User: The target is a CdiI immunity protein domain-containing protein from Burkholderiaceae, possibly a single domain of it, and the binder is a 63-residue minibinder.

Target sequence: MIYEKYYPAMEHFFHIYFGQDFDLFGDSIQEIVECYKNDAPRQYPELTREIDAYRKEHPNDLAVAFKEKYLCAFSPEPDGYTIVTFLDEVQRLLRE

Starting binder: MTRKQRVLFRYYGSRELGMSERDTEAILDAIPDPEEAQELLRIADEDFDEFRELIAEILAAAQ

Modelled complex:
């Protein structure tokens, strides 16, 4: 049996705030992250920790693994981001 | 309840609470005031077990 680590804050955040209705949460990555931080002031520090742990577990396949599991509707490429630089920007905004 | 709040409540209903579509819509209908909806969403962040209990009470009262 293969056990994979479960990341509940990542599930919540990316499937809602970068899901099918992402434009209800903001017009930019910055606005969307700010919306989340305002909605979840107690939860968002855990999201930061989960993303750090996820990147450590995926040193060579981060972009493919993350996109397949967490980005069903939002595409960062039209905004000039790769998956990796998208995660960099999200983490930077979460830490502000 | 705003459109943003409805998205959040639908996510919680289906993904976190295992509610049917009918029960989820009943919750949306029972909380029309955006200020009440927002307070419940704040509780979901602070104490999800309390949130779950409150949703169950609201759903029961709406039946």
């Amino acid at each position: 049996m293969i056990y994979e680590k479960y990341y509940p804050a990542m599930e919540h955040f990316f499937h809602i705030y970068f899901g099918q209705d992402f434009d209800l949460f903001g017009d930019s990555i910055q606005e969307i992250v700010e919306c989340y931080k305002n909605d979840a002031p107690r939860q968002y520090p855990e999201l930061t920790r989960e993303i750090d742990a996820y990147r450590k577990e995926h040193p060579n396949d981060l972009a493919v693994a993350f996109k397949e599991k967490y980005l069903c509707a939002f595409s960062p490429e039209p905004d000039g981001y790769t998956i990796v630089t998208f995660l960099d920007e999200v983490q930077r905004l979460l830490r502000e | 309840m705003t459109r943003k709040q409805r998205v959040l409540f639908r996510y919680y209903g289906s993904r976190e609470l295992g509610m049917s579509e009918r029960d989820t819509e009943a919750i949306l209908d029972a909380i029309p005031d955006p200020e009440e909806a927002q307070e419940l969403l704040r509780i979901a962040d602070e104490d999800f077990d309390e949130f779950r209990e409150l949703i169950a009470e609201i759903l029961a009262a709406a039946q």

Where does the binder sit?

Model: It covers a mostly helical site. All structures here are modeled and all binding outcomes are predicted from them, with nothing measured.

On the binder's first helix, R3 lies against target L24, K4 meets target F25 and forms a salt bridge with target D39, and V7 touches target D21 and F25. Binder L8 rests on target I16 and Y17, binder Y11 on target H12 and I16, and binder Y12 on target H12. From the third helix, binder D45 and E46 reach the target's stretch from A40 to Q43.

User: With the starting design as the incumbent, determine whether binding rises after D45N.

Model: No, predicted binding falls sharply. Binder D45 nestles against target A40, R42 and Q43 and hydrogen bonds to the backbone of the last two. The mutant cannot be placed reliably. Asparagine is similar in size but neutral, so the likely loss is a carboxylate well suited to backbone NH groups.

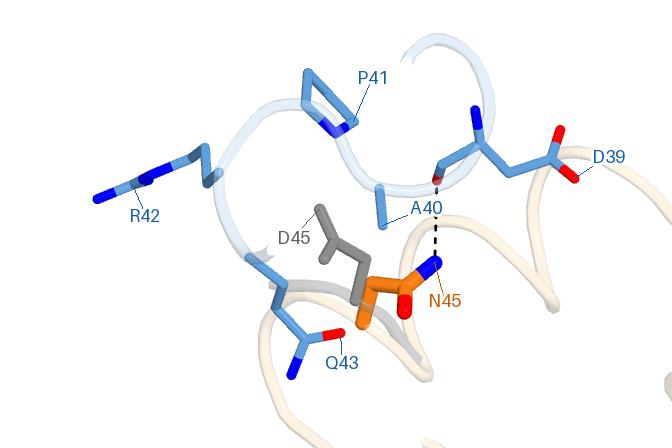
D45N near target D39, A40, P41, R42 and Q43, with the old side chain gray, the new one orange and target residues blue. In every panel, a dashed line is a polar contact in that particular model; the text follows the consensus of the predictions, so the two can differ.

User: How does binding shift, if at all, with V7R?

Model: It shifts downward in the prediction. Binder V7 fits against target D21 and F25, whereas the arginine mutant has no dependable binding geometry. Arginine could in principle pair with D21, but a compact nonpolar group probably suits the space beside the aromatic ring better.

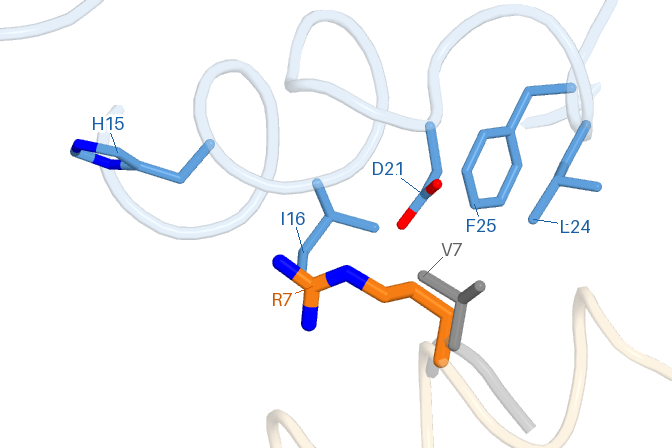
V7R with target H15, I16, D21, L24 and F25.

User: How would binding shift if the binder took on Y12H?

Model: It would likely weaken, according to the model. The binder's tyrosine leans on target H12, while the new histidine only grazes it. The smaller, more polar ring seems to cover that residue less well.

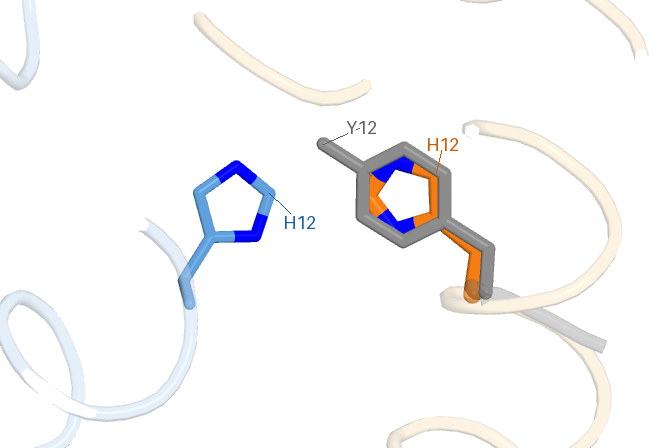
Binder Y12H beside target H12.

User: Does E16P weaken binding?

Model: No, predicted binding looks unaffected. Binder E16, in the first helix, only brushes target H12, and proline makes no lasting contact. Binder L8 also loses touch with target I16, as does binder Y12 with target H12, perhaps because proline distorts the helix. The contacts do not explain why those losses cost so little. The incumbent stays.

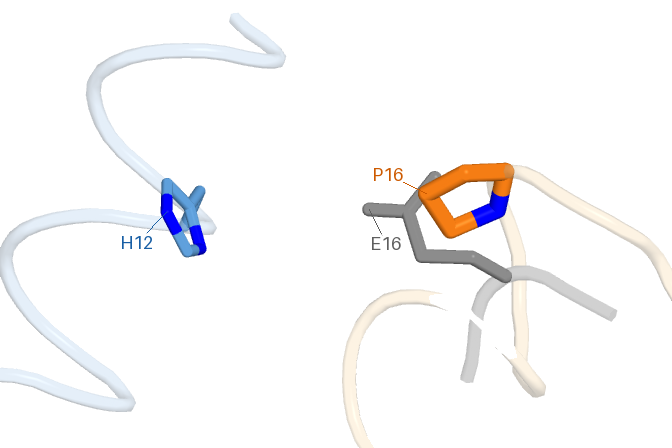
E16P with target H12.

User: Determine whether binding rises after D45Y.

Model: No, it is predicted to fall, and the mutant's position on the target is uncertain. A bulky neutral ring probably cannot reproduce aspartate's hydrogen bonds to the backbone of target R42 and Q43.

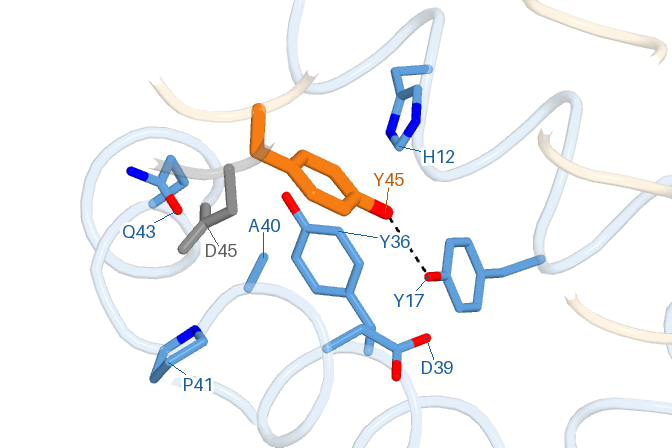
D45Y with target H12, Y17, Y36, D39, A40, P41 and Q43.

User: Which way, if any, does binding move with Y11I?

Model: It moves steeply downward in the model. Binder Y11 spreads across target H12 and I16, and with isoleucine no trustworthy arrangement emerges. Being hydrophobic is apparently not enough here, and the ring's reach and flat face may be what matter.

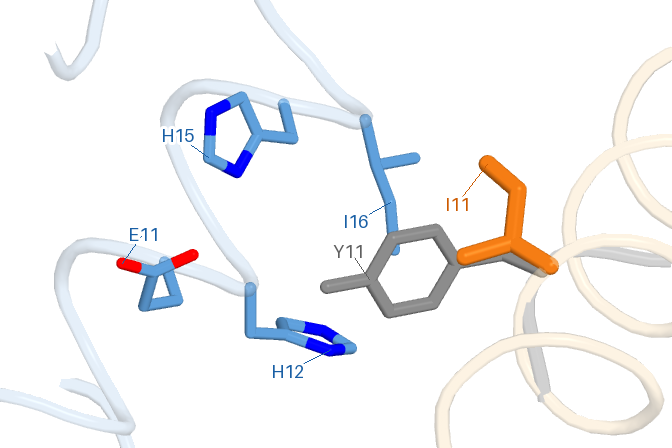
Y11I laid onto the earlier design's pose, with target E11, H12, H15 and I16.

User: What would happen to binding with D45A?

Model: It would be expected to weaken greatly. Alanine has no side-chain oxygen to accept hydrogen bonds from the backbone of target R42 and Q43, and the mutant finds no convincing placement. Since a small residue suffers too, crowding alone is unlikely to explain the losses at this position.

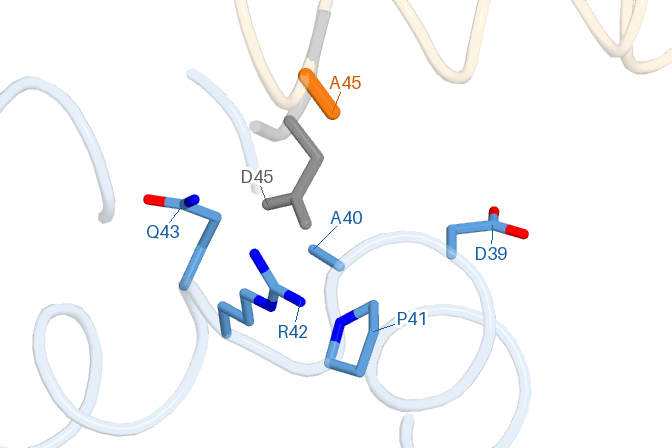
D45A with target D39, A40, P41, R42 and Q43.

User: Does R3I weaken binding?

Model: Yes, the predicted loss is large. Binder R3 lies along target L24, presumably through the hydrocarbon part of its side chain, while the mutant's contacts cannot be assigned with confidence. Isoleucine is shorter and branches next to the backbone, which may be the wrong shape here.

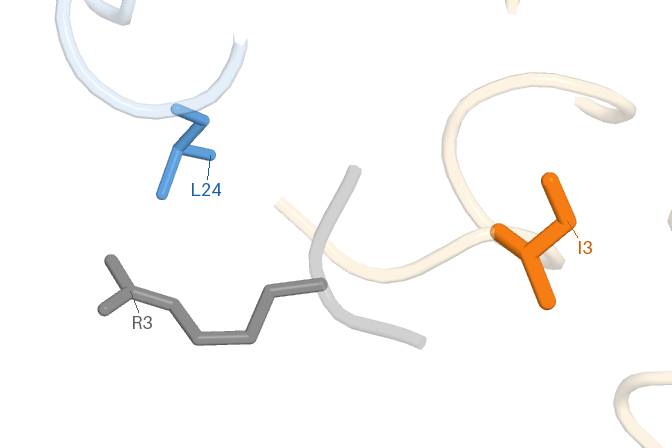
R3I laid onto the earlier design's pose, with target L24.

User: Determine whether binding rises after E46D.

Model: No, computed binding stays about flat. Binder E46 touches target R42, and aspartate keeps that contact while adding a salt bridge. Surface ion pairs compete with water, which may be why this one brings no clear gain. The starting design remains the incumbent.

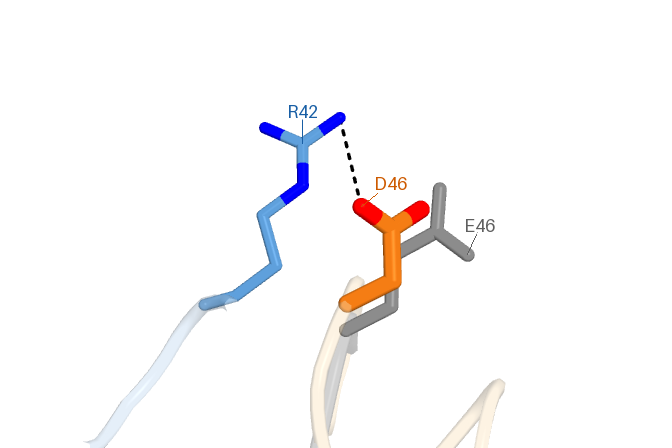
E46D beside target R42.

User: How does binding shift, if at all, with L8I?

Model: It shifts upward in the prediction. Leucine contacts target I16 and Y17, whereas isoleucine keeps I16 and trades Y17 for F25. The two side chains are equal in size, so the different branching probably fits this hydrophobic patch better. The L8I mutant becomes the incumbent.

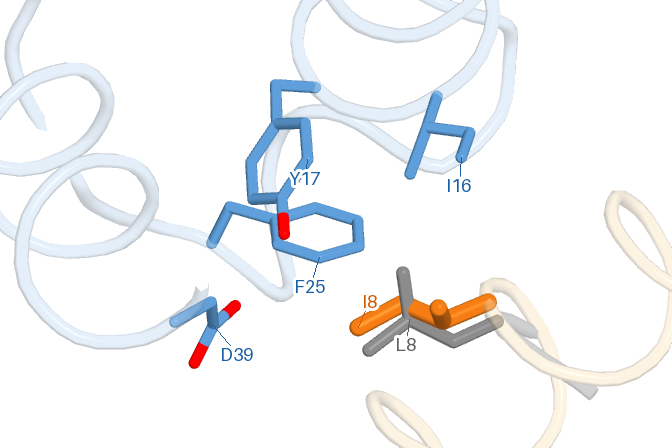
L8I with target I16, Y17, F25 and D39.

User: How would binding shift if the binder took on R3K?

Model: It would probably not shift, by this prediction. Lysine rests against target L24 as arginine does, plausibly because both offer a long, flexible hydrocarbon stem. The incumbent keeps R3.

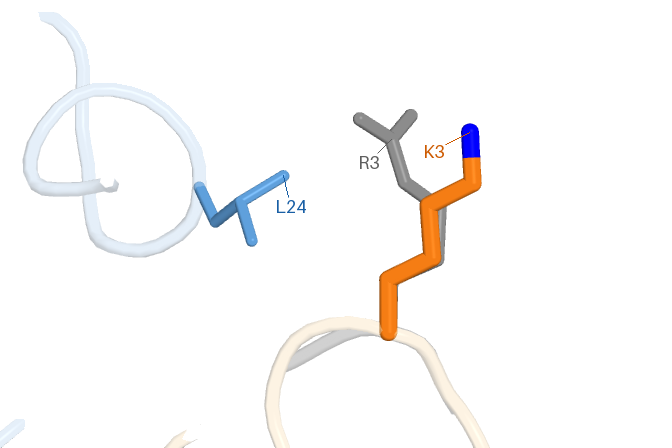
R3K beside target L24.

User: Does K4F weaken binding?

Model: Yes, modeled binding drops severely. In the incumbent, binder K4 lies against target F25 and C35, but the mutant has no reliable docking arrangement. A rigid ring may not fit where the slender lysine does. It also removes the charge that pairs with target D39 in the starting design, though the incumbent lacks that bridge.

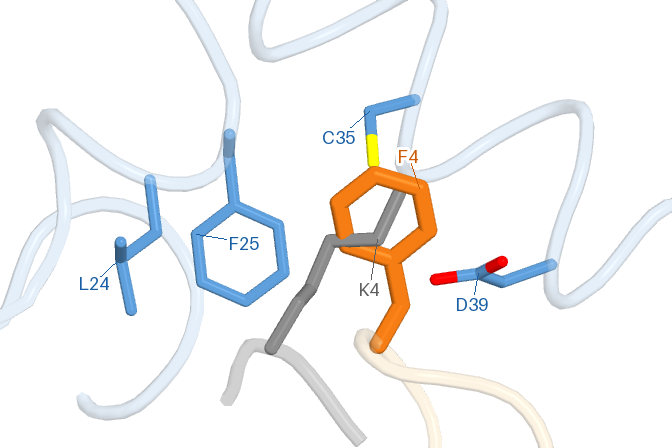
K4F with target L24, F25, C35 and D39.

User: Determine whether binding rises after L40I.

Model: Yes, predicted binding rises. Binder position 40, in the third helix, has no persistent target contact with either side chain. Elsewhere, binder Y11 gains a hydrogen bond to target H15, so altered packing within the binder may adjust how the first helix is presented. L40I joins L8I in the incumbent.

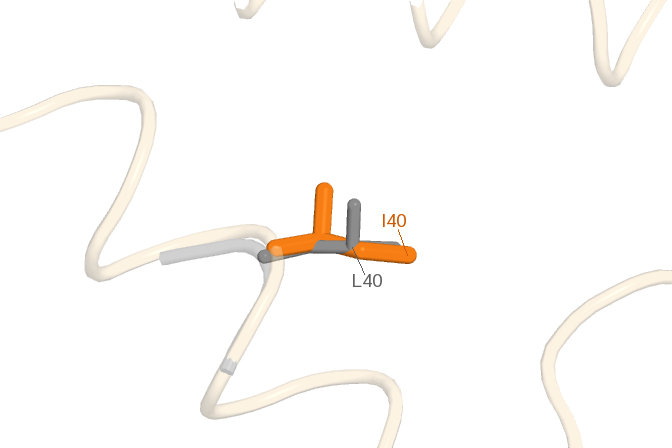
L40I, with no target residue close enough to be drawn.

User: Which way, if any, does binding move with F9L?

Model: It moves upward in the model. Binder position 9 is in the first helix, yet neither phenylalanine nor leucine consistently reaches the target, so contacts do not explain the gain. Leucine favors helices and might steady this one. The incumbent now carries F9L as well.

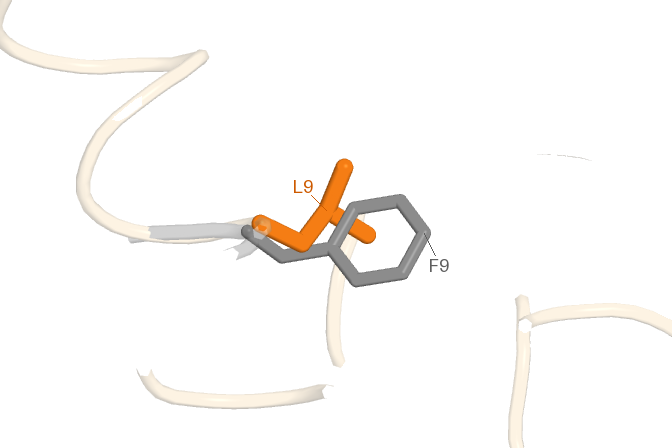
F9L, with no target residue near enough to show.

User: What would happen to binding with R3L?

Model: It would be expected to stay about the same, so R3 remains. Leucine only skims target L24, where arginine makes fuller contact. With both lysine and leucine tolerated, positive charge seems dispensable. Isoleucine's branching may be its problem, although R3I is made in the starting design, so the comparison is imperfect.

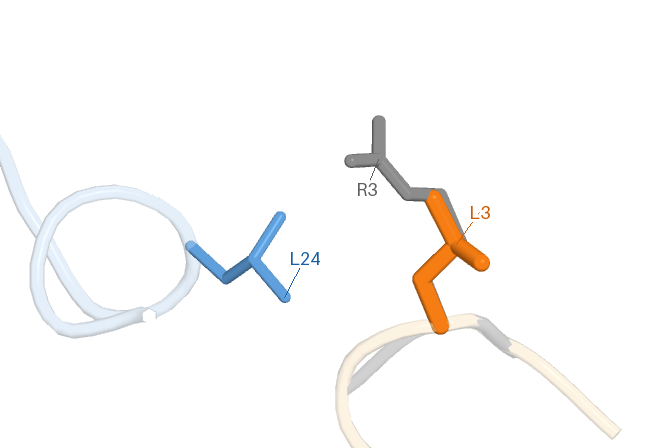
R3L beside target L24.

User: Does D45Y weaken binding in the current incumbent?

Model: Yes, predicted binding weakens greatly. Aspartate touches target A40 and R42 and hydrogen bonds to the backbone of R42 and Q43. Tyrosine instead lies against target D39 and A40 and hydrogen bonds to target Y17. Binder Y12 gains a hydrogen bond to target H12, while binder Y11 loses one to the backbone of target E11. The new contacts apparently cannot make up for the lost backbone bonds, and the incumbent keeps D45.

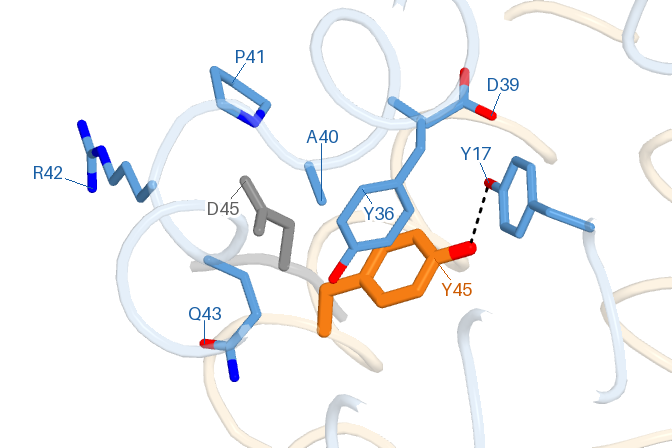
D45Y with target Y17, Y36, D39, A40, P41, R42 and Q43.

User: Which design is best overall?

Model: The incumbent carrying L8I, F9L and L40I is predicted to bind far better than the starting design, and its interface is modeled with confidence.

Final sequence: MTRKQRVILRYYGSRELGMSERDTEAILDAIPDPEEAQEILRIADEDFDEFRELIAEILAAAQ

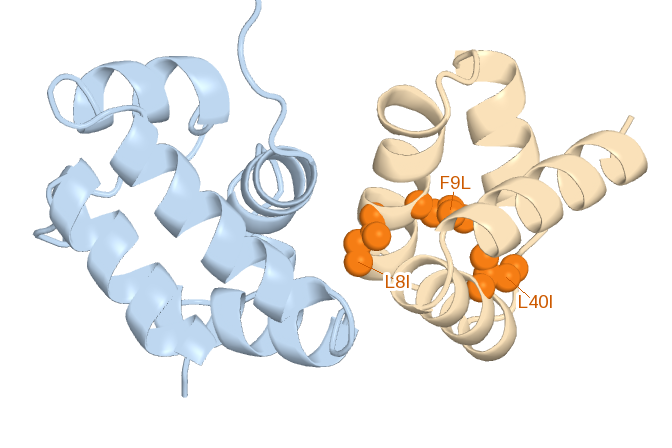
The whole final complex, with the target pale blue, the binder pale orange and the side chains changed by L8I, F9L and L40I as orange spheres.

User: What does this target want from a binder?

Model: The predictions favor aspartate at binder position 45, hydrogen bonded to the backbone of target R42 and Q43. They also favor tyrosine at binder position 11, where it covers target H12, H15 and I16 and hydrogen bonds to H15 and the E11 backbone. Around target F25, the preferred binder residues are a slender K4, a compact V7 and a branched I8, while binder Y12 supplies a broad ring against target H12.

Binder position 3, beside target L24, accepts arginine, lysine or leucine. Positions 16 and 46 each tolerate the one substitution examined, though binder E16 hydrogen bonds to target H12 in the final design. Outside the direct contacts, binder L9 and I40 are favored, probably for indirect support.

On the binder, the predictions argue against replacing D45 with asparagine, alanine or tyrosine, shrinking Y11 to isoleucine or Y12 to histidine, and placing isoleucine at 3, phenylalanine at 4 or arginine at 7.